User: The target is a polymerase nucleotidyl transferase domain-containing protein from Gammaproteobacteria: MNETNDSNISISPREHAIVRDILKKYIAQYDVWAFGSRVKGPHKPYSDLDLVVMSNQPLEIGVYSDLVDAFTESDLPWKVDIVDWSTTSATFRDIILQRRCLIQKGNEPISKVDLK

The starting nanobody is: DVQLVESGGGLVQPGGSLRLSCAASGFTISSRTMGWFRQAPGKEREFIGAIIGGTGSTYYAISERGRFTISRDNSKNTLYLQMNSLRPEDTAVYYCAAQRYPYTSPKFSLAYNYWGQGTLVTVSS

Predicted starting complex, target first:
Amino acid sequence: MNETNDSNISISPREHAIVRDILKKYIAQYDVWAFGSRVKGPHKPYSDLDLVVMSNQPLEIGVYSDLVDAFTESDLPWKVDIVDWSTTSATFRDIILQRRCLIQKGNEPISKVDLK
Amino acid sequence: DVQLVESGGGLVQPGGSLRLSCAASGFTISSRTMGWFRQAPGKEREFIGAIIGGTGSTYYAISERGRFTISRDNSKNTLYLQMNSLRPEDTAVYYCAAQRYPYTSPKFSLAYNYWGQGTLVTVSS
């Protein structure tokens, strides 16, 4: 399991810092994994960065919208795509779990009560 | 009881324009992320773009830069895809889709729970 090896994500150190700062600002409580072409390869220079937020309840729409807006307004040269784990099908989960890298360790334990 | 019905497909010449409609029932389109996908014969379903529930922000596949515009008319509960500068490569069945939840990635077809029947667009001289 590639829980903590951020070097397996095909993004520059500057890009990585932008992503981490935004995730910490808006969703610091959640584990976040990168997956998709920037982890599994191959990717194009402008391929999206695909992230999954390890939620056990759907994210509030305000939180999701703010996160998307923050990435859109950032200096990143590609789009960041946010998947909400709690709303993801078993088939899609299997795809995500095949190859992923931890990009943020959440600062709160995840439980149904804590994620309301 | 959720239904999505696409219309507006047809034959168009290269360089032409076409506007697709997706009439939604069983939910309010502004409450959910709505997307457009297409599938050419023998190819996987391809993401075109989406409009995010709540905010109405739009998200487009990079390959569709500037040619396609997604909009909605909340009073008619209808999603639109305006396609300009059409090319033979745009020939496909076009689908609208909706997510059950408003809070997830717009680009993955597996994140969409409701699908229309599709409308065929043929771009041919």

How does it sit?

Reply: All structures and binding effects here are computed, with no experimental measurement behind them. Numbering is sequential along each chain, not by an antibody scheme.

The binder's CDR3 loop makes most of the contact. It lies along the target's Asp81–Asp84 strand and reaches Tyr64, the acidic pair Asp48 and Asp50, and a hydrophobic patch around Phe92. CDR2 adds contacts around target Tyr64 and Lys79.

User: What does Gly54→Tyr/Ser105→Asn do? Gly54 grazes target Ile61, while Ser105 hydrogen-bonds to target Asp81, pairs backbones with Ile82 and touches Val83.

Reply: This variant is predicted to bind worse, with no reliable placement. Larger side chains may crowd the interface, but neither substitution is isolated.

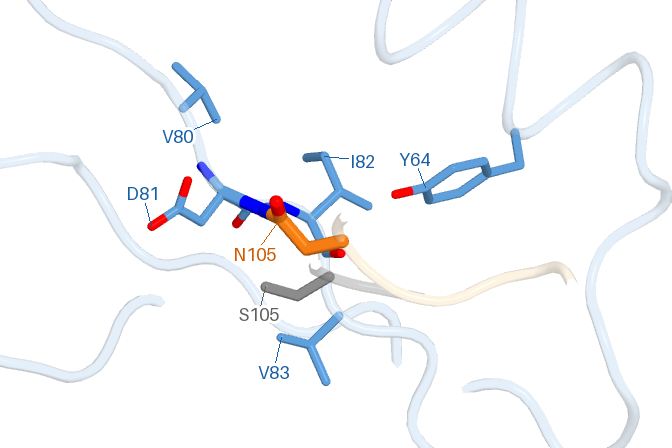
Ser105→Asn near target Asp81, Ile82 and Val83, with the old side chain gray, the new one orange and target residues blue. The close-ups each come from a single predicted structure, whose polar contacts are dashed; the text follows the consensus of the predictions, so the two can differ.

User: And Phe108→Leu? The ring rests against target Phe35, Asp50, Val83 and Phe92.

Reply: It is predicted to bind worse, and its position is uncertain. Leucine is hydrophobic too, but probably cannot cover this patch as the broad ring does.

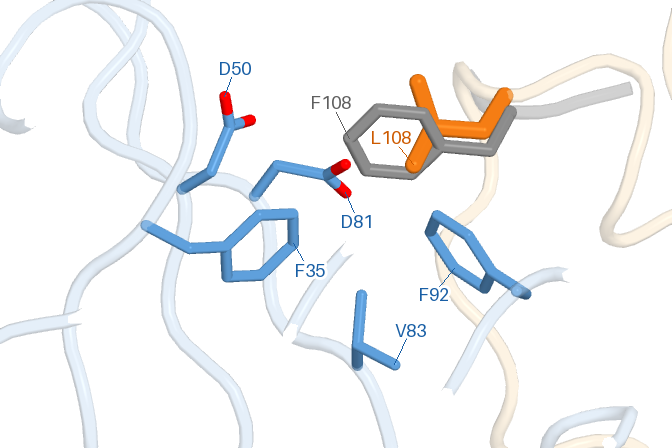
Phe108→Leu among target Phe35, Val83 and Phe92.

User: What about Arg32→Tyr/Ile52→Arg? Arg32, in CDR1, has no lasting contact, and Ile52, in CDR2, leans on target Tyr64.

Reply: The pair is predicted to bind better and becomes the parent sequence, the base for further substitutions. Arg52 hydrogen-bonds to target Tyr64, and CDR3 contacts shift, with Phe108 now reaching target Asp81. The new bond may help, though Tyr32 could contribute without touching the target.

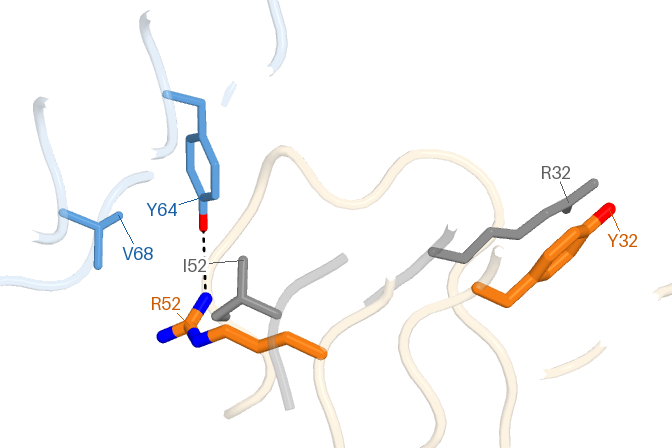
Arg32→Tyr/Ile52→Arg with target Tyr64 and Val68.

User: How does Gly53→Trp/Tyr101→His/Lys107→Arg fare? Gly53 has no regular partner, Tyr101 touches target Thr87, and Lys107 forms salt bridges with target Asp48, Asp50 and Asp81.

Reply: It is predicted to bind far worse. No dependable arrangement emerges to explain why. Arginine keeps the charge, so its shape, tryptophan's bulk or the smaller ring at 101 could be responsible.

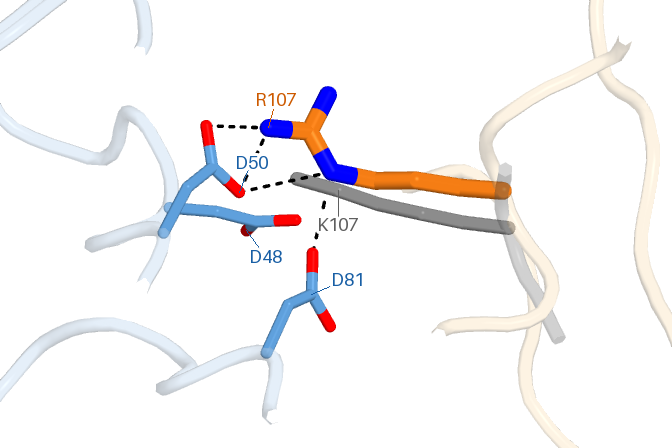
Lys107→Arg beside target Asp48, Asp50 and Asp81.

User: And Thr104→Gly/Lys107→Tyr? Thr104 touches target Val83 and hydrogen-bonds to the Asp84 backbone, while Lys107 pairs with those aspartates.

Reply: This combination is predicted to bind far worse and cannot be placed reliably. Tyrosine offers the acidic cluster no positive charge, and glycine may loosen the loop.

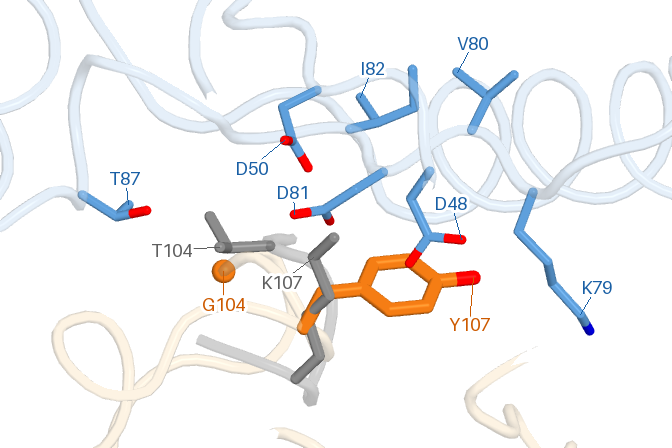
Thr104→Gly/Lys107→Tyr with target Asp48, Asp50, Asp81 and Thr87.

User: What does Phe108→Leu do in this parent sequence, where the ring touches target Asp81 as well as its earlier partners?

Reply: Here it is predicted to bind far worse, again without a clear pose. Losing alone in both backgrounds suggests that the ring is an anchor.

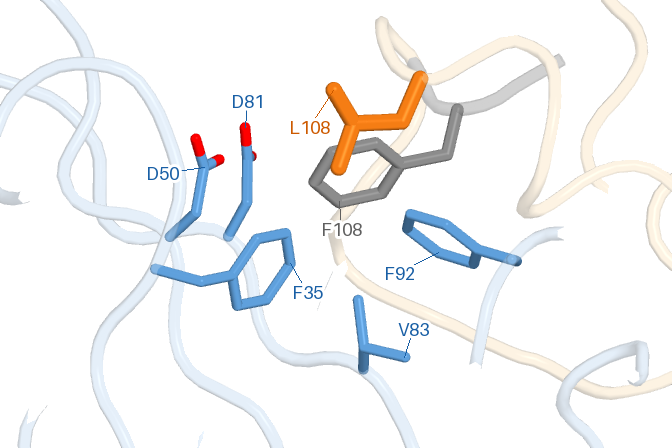
Phe108→Leu with target Phe35, Asp81, Val83 and Phe92.

User: And Leu110→Tyr? The leucine lies against target Thr91 and Phe92.

Reply: The variant is predicted to bind far worse, and its contacts are unresolved. A longer, rigid side chain with a polar tip may fit poorly against this target helix.

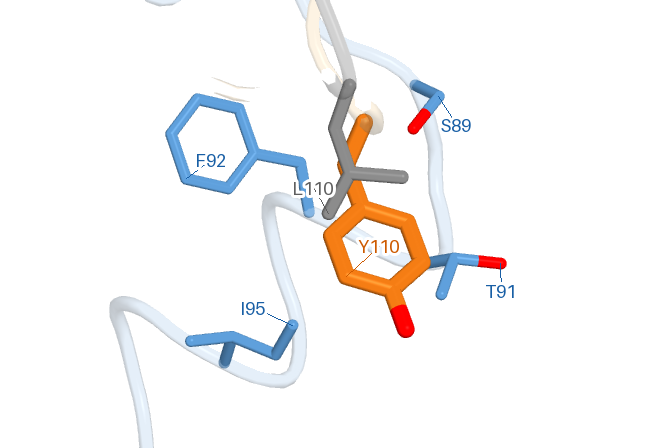
Leu110→Tyr near target Thr91, Phe92 and Ile95.

User: What about Tyr59→His/Ser105→Gly/Phe108→Tyr? Tyr59 touches target Lys79, both it and Ser105 hydrogen-bond to target Asp81, and Phe108 covers the hydrophobic patch.

Reply: It is predicted to bind far worse, with no trustworthy pose. Removing serine's hydroxyl may cost a bond, and adding one at 108 may bury a polar group, but the effects cannot be separated.

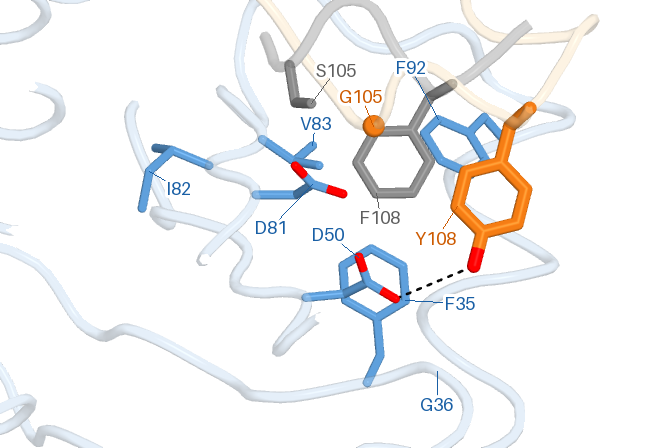
Ser105→Gly/Phe108→Tyr with target Phe35, Asp81, Ile82 and Phe92.

User: And Tyr59→Glu/Tyr103→Leu/Thr104→Trp? Tyr59 meets target Lys79 and Asp81, Tyr103 meets target Pro58, Ile61, Tyr64 and Asp84, and Thr104 sits on the strand.

Reply: This one is predicted to bind far worse, and its geometry is uncertain. Glutamate might repel target Asp81, and tryptophan might crowd the strand.

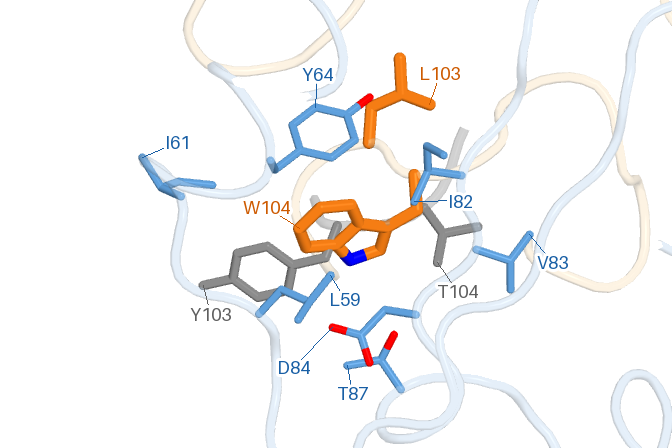
Tyr103→Leu/Thr104→Trp near target Ile61, Tyr64 and Asp84.

User: What happens with Tyr101→Ile/Pro102→Asp/Phe108→Tyr? Tyr101 touches target Thr87, Pro102 brushes target Ile61 and Tyr64, and Phe108 occupies its patch.

Reply: The variant is predicted to bind far worse and finds no convincing placement. Losing proline may relax the loop. Tyr108 is again a suspect, though only in company.

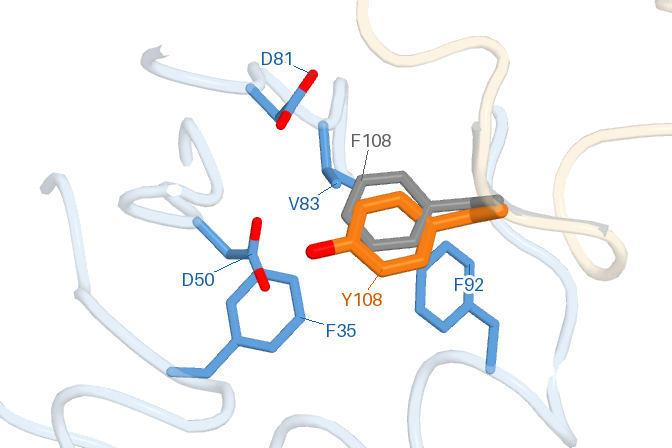
Phe108→Tyr, laid onto the earlier design's pose, with target Phe35, Val83 and Phe92.

User: And Arg52→Gln, at the hydrogen bond to target Tyr64?

Reply: It is predicted to bind worse. Glutamine keeps that bond, while binder Tyr59 loses its bond to target Asp81. Arginine's reach or charge may therefore matter beyond the hydrogen bond itself.

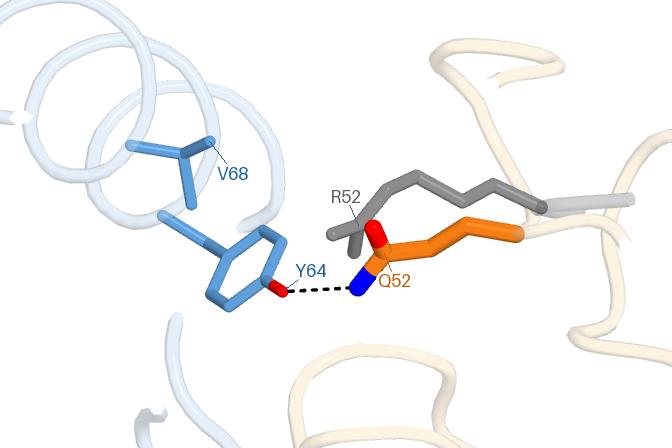
Arg52→Gln beside target Tyr64 and Val68.

User: What about Tyr103→Asn? That ring contacts target Pro58, Ile61, Tyr64 and Asp84.

Reply: This variant is predicted to bind better and becomes the parent sequence. Asn103 still touches target Tyr64 and Asp84 and hydrogen-bonds to Asp84 and Thr87. The binder's Ser105 backbone also gains a bond to target Tyr64. A compact amide seems to suit these polar neighbours.

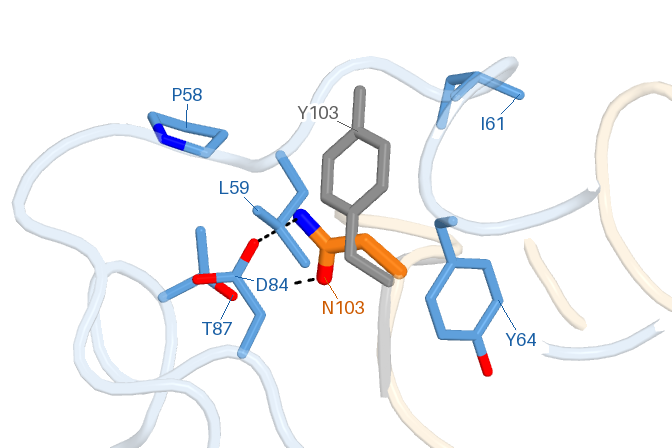
Tyr103→Asn among target Ile61, Tyr64, Asp84 and Thr87.

User: And Ile29→Phe/Pro106→Val/Ala111→Leu? Ile29 and Pro106 make no consistent contact, and Ala111 just reaches target Phe92.

Reply: It is predicted to bind far better, so all three enter the parent sequence. Leu111 rests against target Thr88 and Phe92, plausibly extending the hydrophobic contact. Binder Thr104 gains a hydrogen bond to target Thr87, while Lys107 loses its salt bridge to target Asp81. Phe29 and Val106 have no steady partners but could shape the loops, so the credit is unresolved.

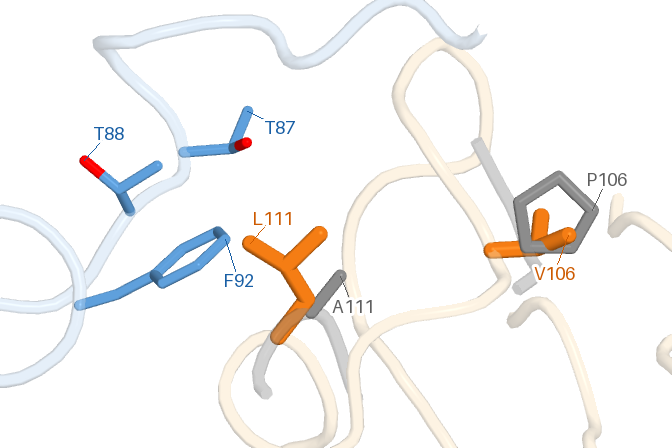
Pro106→Val/Ala111→Leu with target Thr87, Thr88 and Phe92.

User: How does Asn103→Leu/Lys107→Arg compare? Asn103 now touches target Ile61 and Tyr64, and Lys107 bridges target Asp48 and Asp50.

Reply: The pair is predicted to bind worse. Leucine keeps those contacts and arginine even adds a salt bridge to target Asp81. However, binder Thr104 loses its bond to target Thr87, and Ser105 its contact with target Val83, suggesting a poorer seat on the strand.

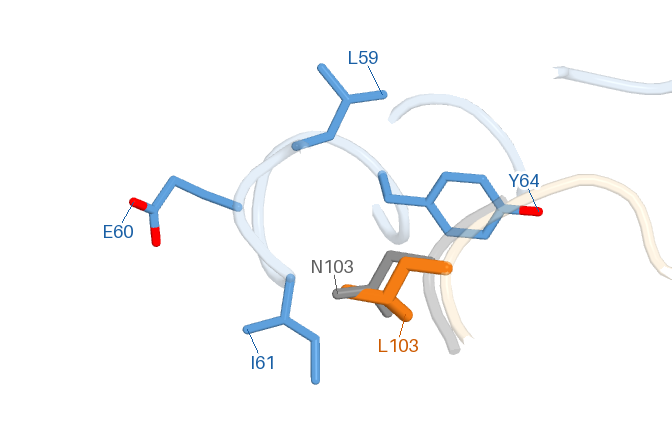
Asn103→Leu near target Ile61 and Tyr64.

User: And Gln99→Lys/Asn103→Tyr/Thr104→Ser? Gln99 has no lasting contact, Asn103 touches target Ile61 and Tyr64, and Thr104 hydrogen-bonds to target Tyr64, Asp84 and Thr87.

Reply: It is predicted to bind worse. Lys99 stays unengaged, Tyr103 keeps the same partners, and Ser104 lacks the bond to target Thr87. That loss may matter, as may undoing the favorable asparagine substitution.

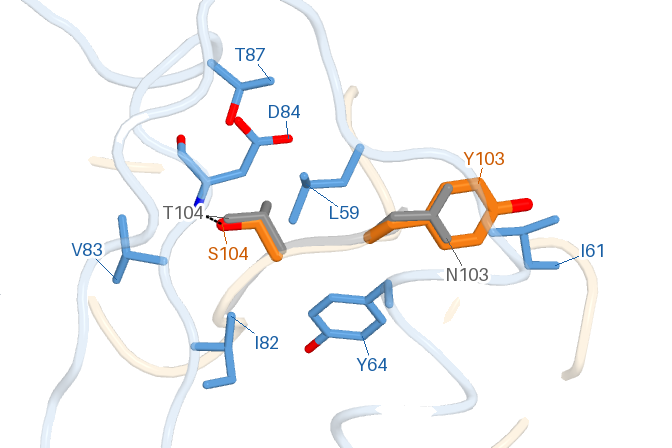
Asn103→Tyr/Thr104→Ser with target Tyr64, Asp84 and Thr87.

User: What about Thr55→Val/Tyr101→Phe/Thr104→Met? Thr55 grazes target Ile61, Tyr101 touches target Pro58 and Thr87, and Thr104 makes those hydrogen bonds.

Reply: This variant is predicted to bind worse. Val55 has no regular contact, and Phe101 keeps only target Thr87. Met104 nestles against target Tyr64, Leu67, Val68 and Ile82 but loses threonine's bonds. Binder Asn103 picks up bonds to target Asp84 and Thr87, while Arg52 loses its bond to target Tyr64. The added packing apparently does not repay the rearrangement.

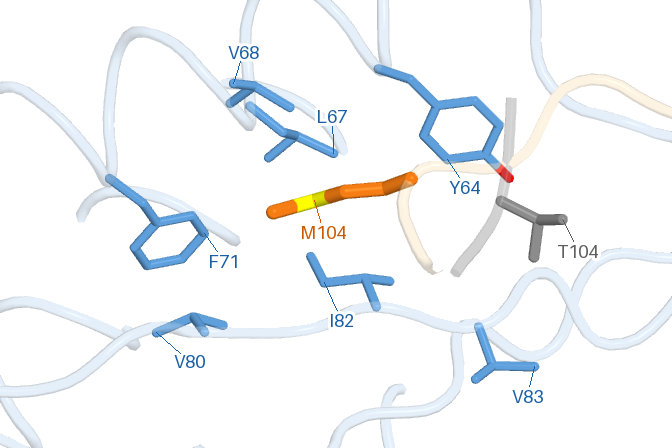
Thr104→Met among target Tyr64, Leu67, Val68 and Ile82.

User: Which design comes out best, and what does this target want?

Reply: The best carries Ile29→Phe/Arg32→Tyr/Ile52→Arg/Tyr103→Asn/Pro106→Val/Ala111→Leu and is predicted to bind far better than the start, with a confidently modelled interface: DVQLVESGGGLVQPGGSLRLSCAASGFTFSSYTMGWFRQAPGKEREFIGAIRGGTGSTYYAISERGRFTISRDNSKNTLYLQMNSLRPEDTAVYYCAAQRYPNTSVKFSLLYNYWGQGTLVTVSS

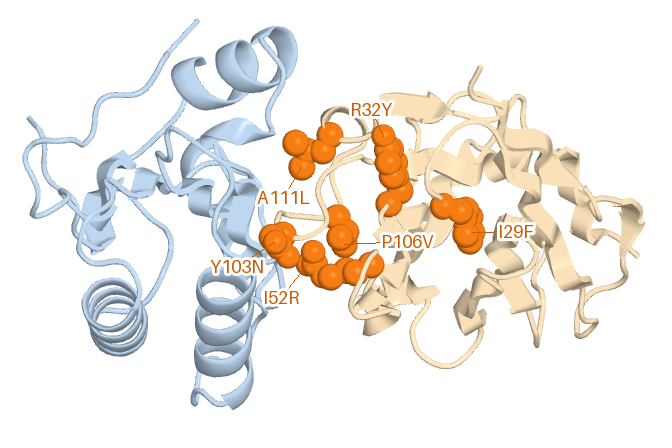
The final complex, with the target pale blue, the binder pale orange and side chains that differ from the start as orange spheres.

The predictions favor small polar side chains where CDR3 meets the target's strand and Tyr64: Asn103, Thr104 and Ser105. They favor positive Lys107 facing target Asp48 and Asp50, and hydrophobic Phe108, Leu110 and Leu111 around target Phe92. In CDR2, Arg52 engages target Tyr64, and Tyr59 meets target Asp48 and Lys79.

The clearest things to avoid, each predicted to bind worse alone, are leucine at binder position 108, tyrosine at 110 and glutamine at 52. Replacing Thr104, Ser105 or Lys107 also looks unfavorable, although that evidence comes only from combined substitutions.